The target was a transcriptional regulator of the Lrp/AsnC family from actinomycetes, possibly a single domain of the full protein.

Target sequence: MIRRFTAELDLTALGRPVQALVAVHVYPPSRAVLQPFRDWVHTVPEVMGIFITTGSDDFLLHVAVSSTDELYSFVADRLTRHKEVMEVRTHIIYEHLTRRAIEATRPVTPPRNSGPS

Starting binder, a 124-residue nanobody: QVQLQESGGGLVQAGGSLRLSCAASGRTDSINSVGWFRQAPGKEREFVATVIWNSGRTVYADFVKGRFTLSRDNAKNMVYLQMNSLKPEDTAVYYCGAVEGNRIIIRRPYFDYWGQGTQVTVSS

Folding the sequences together gives this model.
């Protein structure tokens, strides 16, 4: 079951060799607060991906930048300008491994209206 | 590894001023933020002001705006909270806190290190 085809980009070749996961805690956790923050983060070119999670943090951001100084500036100056941001935790990514083939956990059921099944 | 010592609290009349100090000692090279919080009897710790260490950027609670000023002396590892136009509602124990490592604490009382607190009492 394939939703789309994409390319995996070489972030180092794009001038973004420093990657991090940035956990952001936002308060209060209301739609009126969370949605504008999400929309803003989605416009930020340093952010490669956004995970909205349960637990103590509301957002986990995949950030890719040119240097550790740029990473610090993003976290310490840009994220902290938002009144709703209570705490930020930064985890530098040294290695990211992904599985090339993904196995289904159960048999794939054919669509109801498929032909001769 | 980080030790914090507050000073400068006391009794003052409404409209008066106090200057609180937070001295940091020990392994201070990894501090990411230092903040002031306050706690009145029977209440939770309330955010007052935070400085983000390397940038020097300061953040204040809304109730503080215009009355308190947070500053730091890098050479002495000191953080100061100048409190002006004090009100009886400002009566509390004031704590400084610090966080190190990969975290920046801005508005929550989840610091790794806390001082013992200094009492501020504002009489009407």
């Amino acid at each position: 079951m394939i939703r789309r085809f994409t390319a995996e980009l070489d972030l180092t070749a794009l001038g973004r060799p420093v990657q991090a996961l940035v956990a952001v805690h936002v308060y209060p956790p209301s739609r009126a607060v969370l949605q504008p923050f999400r929309d803003w983060v989605h416009t930020v070119p340093e952010v490669m991906g956004i995970f909205i999670t349960t637990g103590s943090d509301d957002f986990l951001l995949h950030v890719a930048v040119s240097s550790t100084d740029e990473l610090y500036s993003f976290v310490a100056d840009r994220l902290t300008r938002h009144k709703e941001v209570m705490e930020v935790r930064t985890h530098i990514i040294y290695e990211h491994l992904t599985r090339r083939a993904i196995e289904a956990t159960r048999p794939v059921t054919p669509p109801r209206n498929s032909g001769p099944s | 590894q980080v030790q914090l010592q507050e000073s400068g609290g006391g009794l003052v009349q409404a409209g008066g001023s106090l200057r609180l100090s937070c001295a940091a000692s020990g392994r201070t090279d990894s501090i990411n933020s230092v903040g002031w919080f306050r706690q009145a009897p029977g209440k939770e710790r309330e955010f007052v002001a935070t400085v983000i260490w390397n940038s020097g950027r300061t953040v204040y609670a809304d109730f503080v705006k215009g009355r308190f000023t947070l500053s730091r002396d890098n050479a002495k590892n000191m953080v100061y909270l100048q409190m002006n136009s004090l009100k009886p509602e400002d009566t509390a124990v004031y704590y400084c806190g610090a966080v190190e490592g990969n975290r920046i604490i801005i508005r929550r009382p989840y610091f790794d290190y806390w001082g013992q607190g200094t009492q501020v009492t504002v009489s009407s």

The site lay on the target's helical residues between D69 and T80, the strand from M86 to H91, and nearby loops. Numbering ran sequentially along each chain, without an antibody scheme.

All structures here were modeled, so every binding effect is a prediction rather than a measurement. Each candidate added mutations to the baseline, the best binder so far. The starting binder could not be placed reliably on the target, so its contacts were unknown.

## Candidate 1

We began in the binder's CDR3 loop, where R103N and R107K exchanged two arginines for asparagine and lysine. The pair was predicted to be deleterious. Its placement remained uncertain, leaving no contacts to explain why.

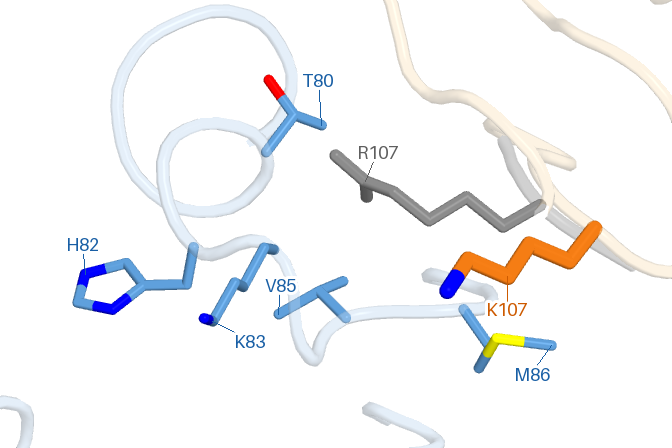
R107K near target T80, K83 and M86, with the old side chain gray, the new one orange and target residues blue. Throughout, dashed lines are the polar contacts of just the one model drawn; some don't hold up in repeat predictions, and the text doesn't count them.

## Candidate 2

N54Y put an aromatic ring in CDR2, while R107T shortened a CDR3 side chain and removed its charge. This was a poorer predicted binder, again with no dependable pose to interpret.

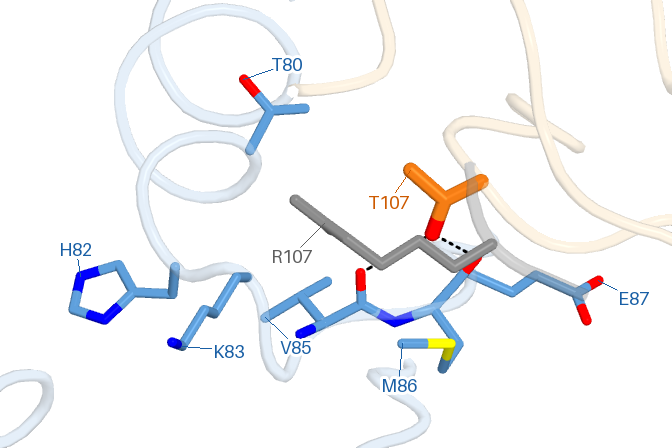
R107T beside target T80, K83, M86 and E87.

## Candidate 3

I106K replaced a hydrophobic CDR3 residue with a positive one. The mutation was predicted to be deleterious, and the binding position stayed unresolved.

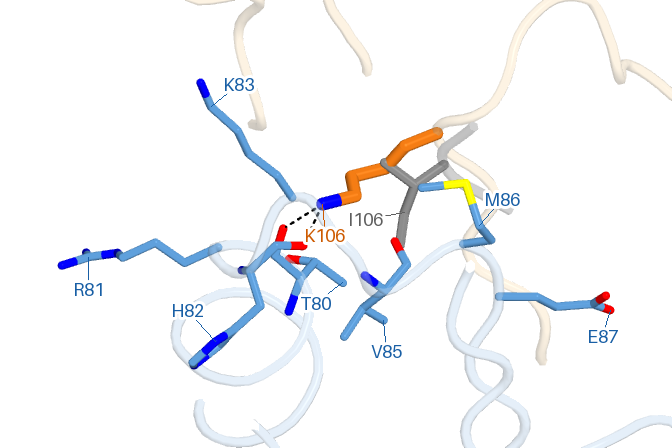
I106K near target V85, M86 and E87.

## Candidate 4

R107L made the opposite kind of exchange next door, from charged to hydrophobic. It gave a poorer predicted binder with no settled pose. Every replacement of R107 had now fared badly, though only this one was tested alone.

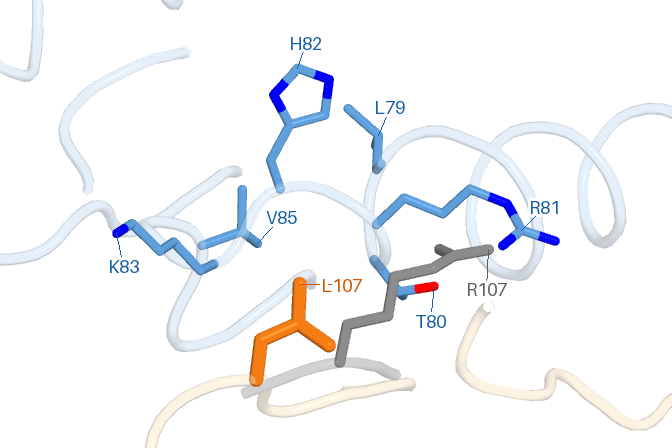
R107L near target T80, H82 and K83, with the old binder overlaid on the new pose.

## Candidate 5

R57H in CDR2 came with I105F in CDR3, introducing a ring in each loop. Together they were predicted to be beneficial, and both entered the baseline.

A credible pose now emerged. Binder H57 rested on target A76, while binder F105 packed against target T80 and V88 and formed a backbone hydrogen bond with V88. The phenylalanine plausibly filled space between helix and strand, but the credit belonged to the pair.

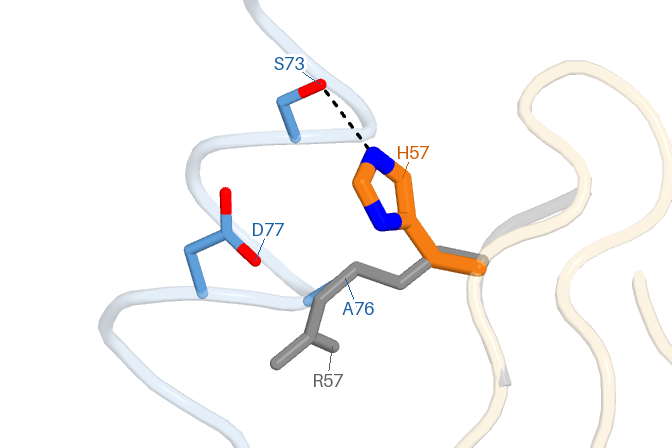
R57H by target S73, A76 and D77, with the old binder superimposed on the new pose.

## Candidate 6

Next came R103N and I106H. Binder R103 had formed a salt bridge with target E87 and leaned on target R89, while binder I106 also touched E87. The predicted effect was neutral, so the baseline stayed.

N103 hydrogen-bonded to E87 and still touched R89, and H106 kept the packing on E87. These contacts, with small gains elsewhere, may have offset the lost salt bridge.

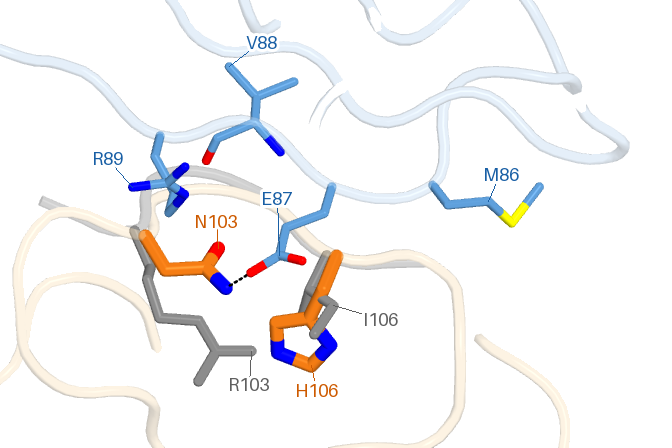
R103N and I106H alongside target M86, E87, V88 and R89.

## Candidate 7

S55T enlarged a CDR2 serine that only grazed target Y72, and R103E reversed the charge facing target E87. The combination was predicted to be strongly deleterious, and the pose became unreliable. Repulsion between the glutamates was a likely cause, although S55T could have contributed.

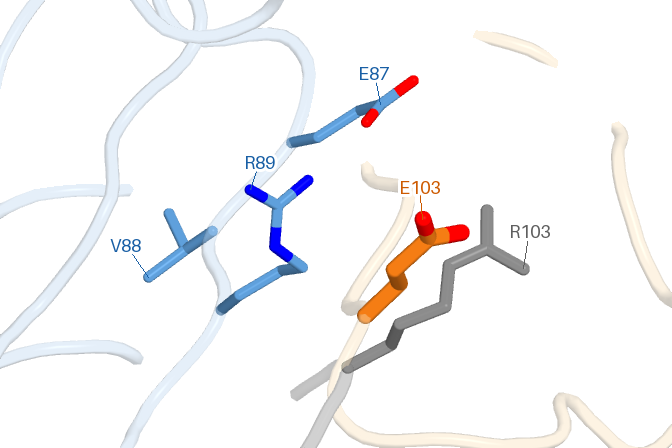
R103E near target E87, V88 and R89.

## Candidate 8

R103T removed the same salt-bridging arginine, and R108K changed a CDR3 residue that hydrogen-bonded to target H25 and touched target M86. The pair was predicted to be neutral and was not kept.

T103 still touched target R89. K108 packed on H25, M86 and E87 and formed its own salt bridge with E87, perhaps compensating for the one lost.

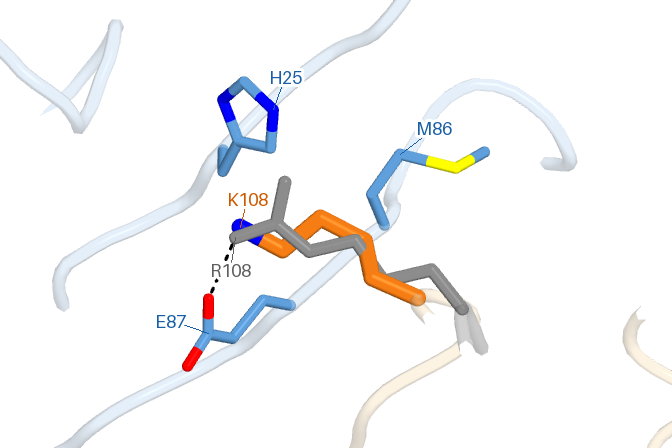
R108K with target H25, M86 and E87.

## Candidate 9

N54I and I104V altered two binder residues that touched target Y72. I104 also met target T90 and made a backbone hydrogen bond with target V88. The result was a better predicted binder, and both mutations were carried forward.

I54 lay against Y72, while V104 left that ring, kept the backbone bond and packed on V88 and T90. Binder H57, V59 and R108 gained packing on target Y72, A76 and Y27, respectively, though R108 lost its bond to target H25. A more hydrophobic partner may have suited the tyrosine, but neither mutation was tested alone.

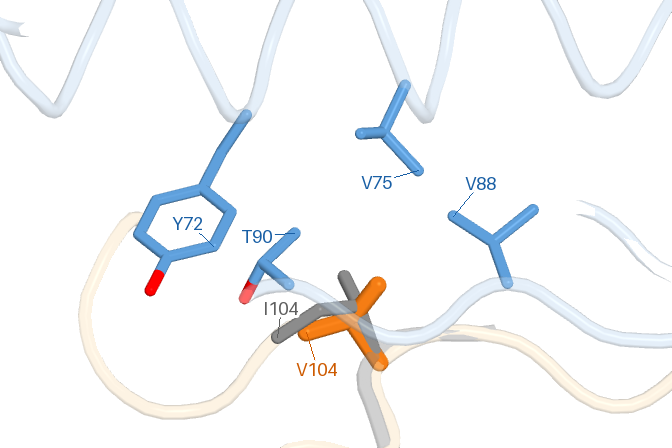
I104V among target Y72, V75, V88 and T90.

## Candidate 10

Y110P replaced a CDR3 tyrosine that had no persistent contact with the target. It was predicted to be beneficial and joined the baseline.

The proline made no lasting contact either, and binder V104 lost its packing on target V88, so contacts did not explain the gain. Proline restricts the backbone and may have steadied the loop.

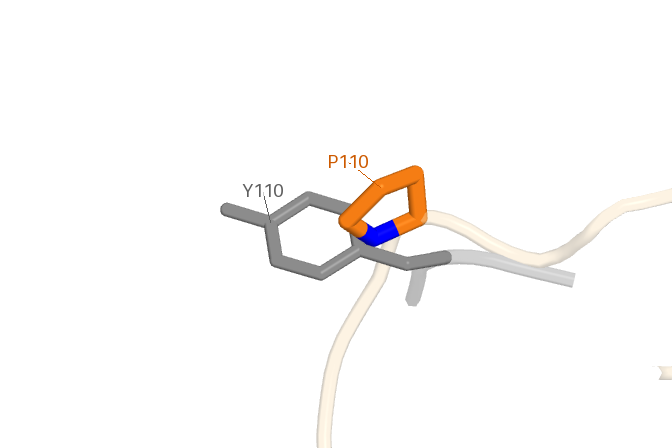
Y110P, with no target residue close enough to draw.

## Candidate 11

F111Y added a hydroxyl to the neighboring CDR3 residue, which also lacked steady target contacts. This was a much poorer predicted binder. The tyrosine likewise stayed clear of the target, so any explanation was indirect: the hydroxyl perhaps disturbed packing that supported the loop.

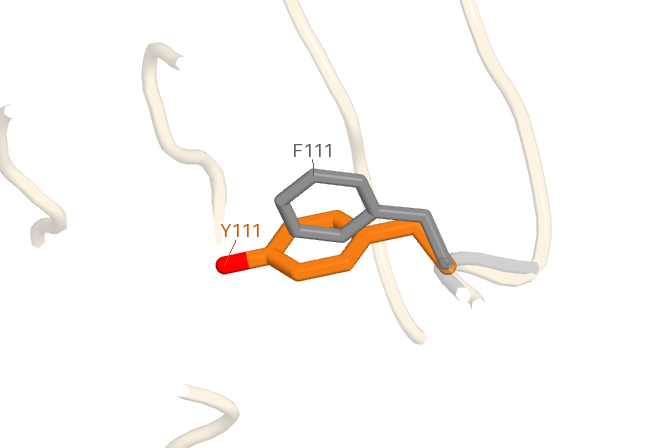
F111Y, with no target residue within drawing range.

## Candidate 12

H57K and I106K introduced two lysines. Binder H57 had covered target Y72, S73 and A76, and binder I106 had touched target E87. The prediction was deleterious.

K57 formed a salt bridge with target D77, and K106 formed one with E87. However, K57 kept only A76 of the histidine's partners. Exposed salt bridges compete with water and may not have repaid the lost packing.

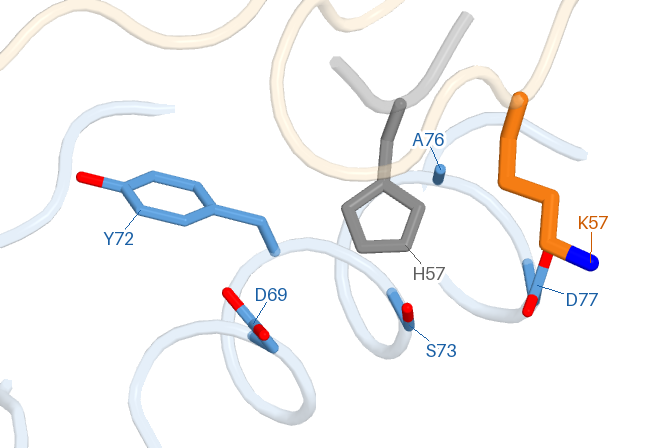
H57K beside target Y72, S73, A76 and D77.

## Candidate 13

N102G and F105S cut back two CDR3 side chains. Binder N102 had packed on target R89 and H91, hydrogen-bonded to H91 and paired with the backbone of target T90. Binder F105 had sat on target T80 and V88.

Predicted binding was far poorer, and no reliable pose remained. Lost packing and a more flexible backbone could both have undermined pairing with the strand.

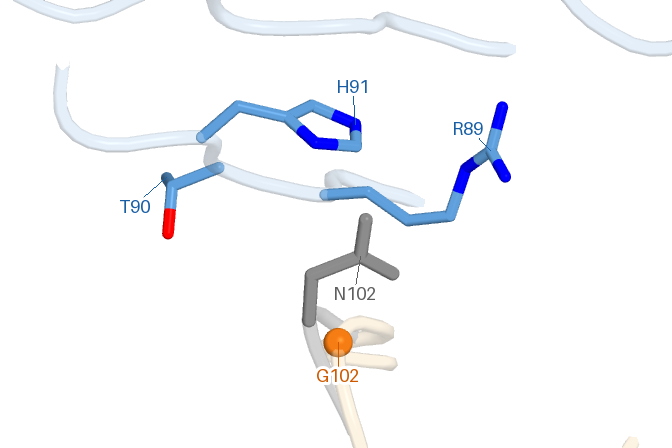
N102G by target R89, T90 and H91, with the variant overlaid on the earlier design's pose.

## Candidate 14

I106K, at the position touching target E87, was combined with F111Y, which lay off the interface. They were predicted to be strongly deleterious.

K106 again bridged to E87, while binder R107 lost its hydrogen bond to the backbone of target K83. F111Y alone had caused a large predicted loss, so it probably accounted for much of this one.

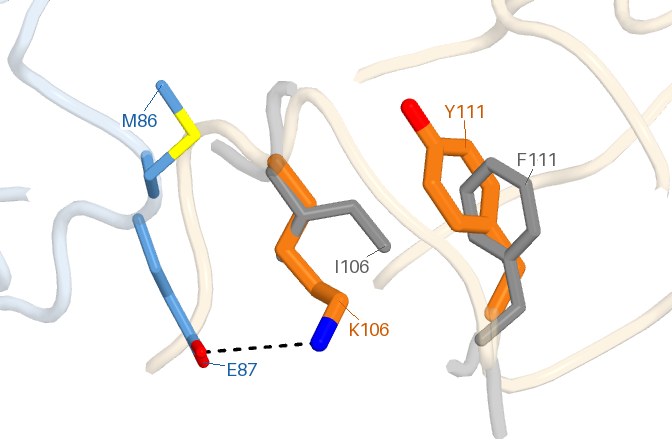
I106K and F111Y, shown with target M86 and E87.

## Candidate 15

S55M lengthened the CDR2 serine that now packed on target Y72. It yielded a poorer predicted binder.

M55 reached target Y72 and S73, but binder I52 and H57 lost contact with Y72, and H57 also left S73. Despite new H57 hydrogen bonds to target T80 and the A76 backbone, the bulkier side chain seemed to have displaced useful neighbors.

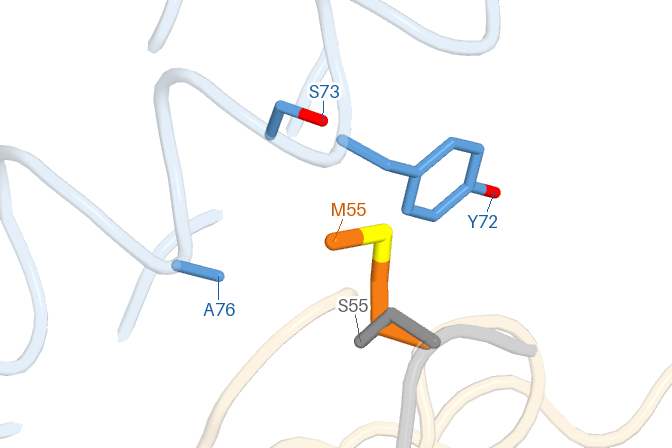
S55M near target Y72, S73 and A76, with the old binder superimposed on the new pose.

## Candidate 16

D29F changed a CDR1 residue with no steady target contact, and H57K again replaced the histidine on target Y72, S73 and A76. The pair was predicted to be highly deleterious.

F29 found no lasting partner. K57 bridged to target D77 but gave up Y72 and S73, while binder I52 left Y72 for A76 and binder V59 lost A76. Thinner coverage of the helix may have mattered, although D29F could have shared responsibility.

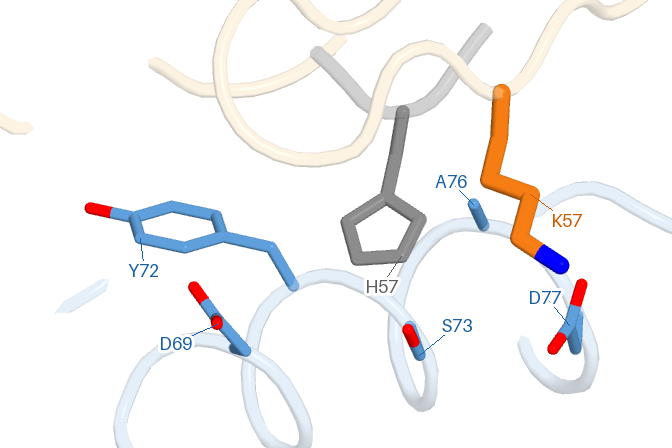
H57K with target D69, Y72, S73, A76 and D77.

## What the predictions favored

Candidate 10 was the best overall, carrying N54I, R57H, I104V, I105F and Y110P. It was a far better predicted binder than the start, with moderate confidence in its modeled interface.

Final sequence: QVQLQESGGGLVQAGGSLRLSCAASGRTDSINSVGWFRQAPGKEREFVATVIWISGHTVYADFVKGRFTLSRDNAKNMVYLQMNSLKPEDTAVYYCGAVEGNRVFIRRPPFDYWGQGTQVTVSS

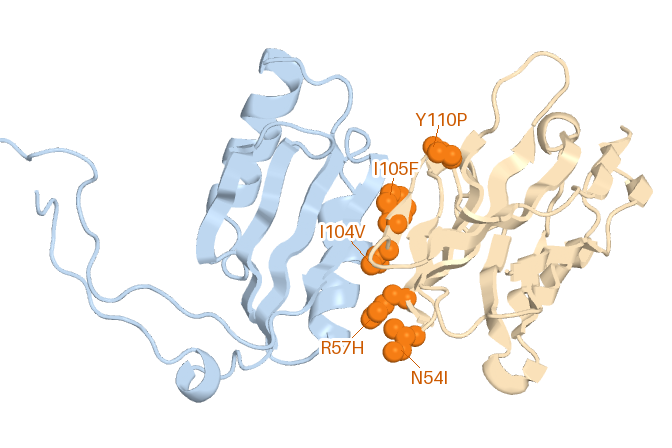
The final complex, with the target pale blue, the binder pale orange and side chains changed from the start as orange spheres.

Along the target's strand, the predictions favored backbone pairing with CDR3: binder N102 with target T90, V104 and F105 with V88, and R107 with M86. The favored side chains were a polar N102 by target H91, a compact hydrophobic V104 and an aromatic F105 against target T80 and V88. Binder R107 supplied a long hydrogen-bond donor for the backbone of target T80, H82, K83 and V85. At the edges, binder R108 packed on target Y27 and M86, and framework D62 formed a salt bridge with target K83.

On the helix, the predictions favored close packing around target Y72 and A76, using the binder's hydrophobic I52, I54 and V59, small S55 and ring-bearing H57. Behind the interface, they preferred binder P110 and F111.

Binder position 103 accepted arginine or, with accompanying mutations, a neutral polar residue. The predictions argued against methionine at 55 and tyrosine at 111 and, mostly from paired mutations, against an acid facing target E87, stripping back 102 and 105, or trading packing at 57 and 106 for lysine salt bridges.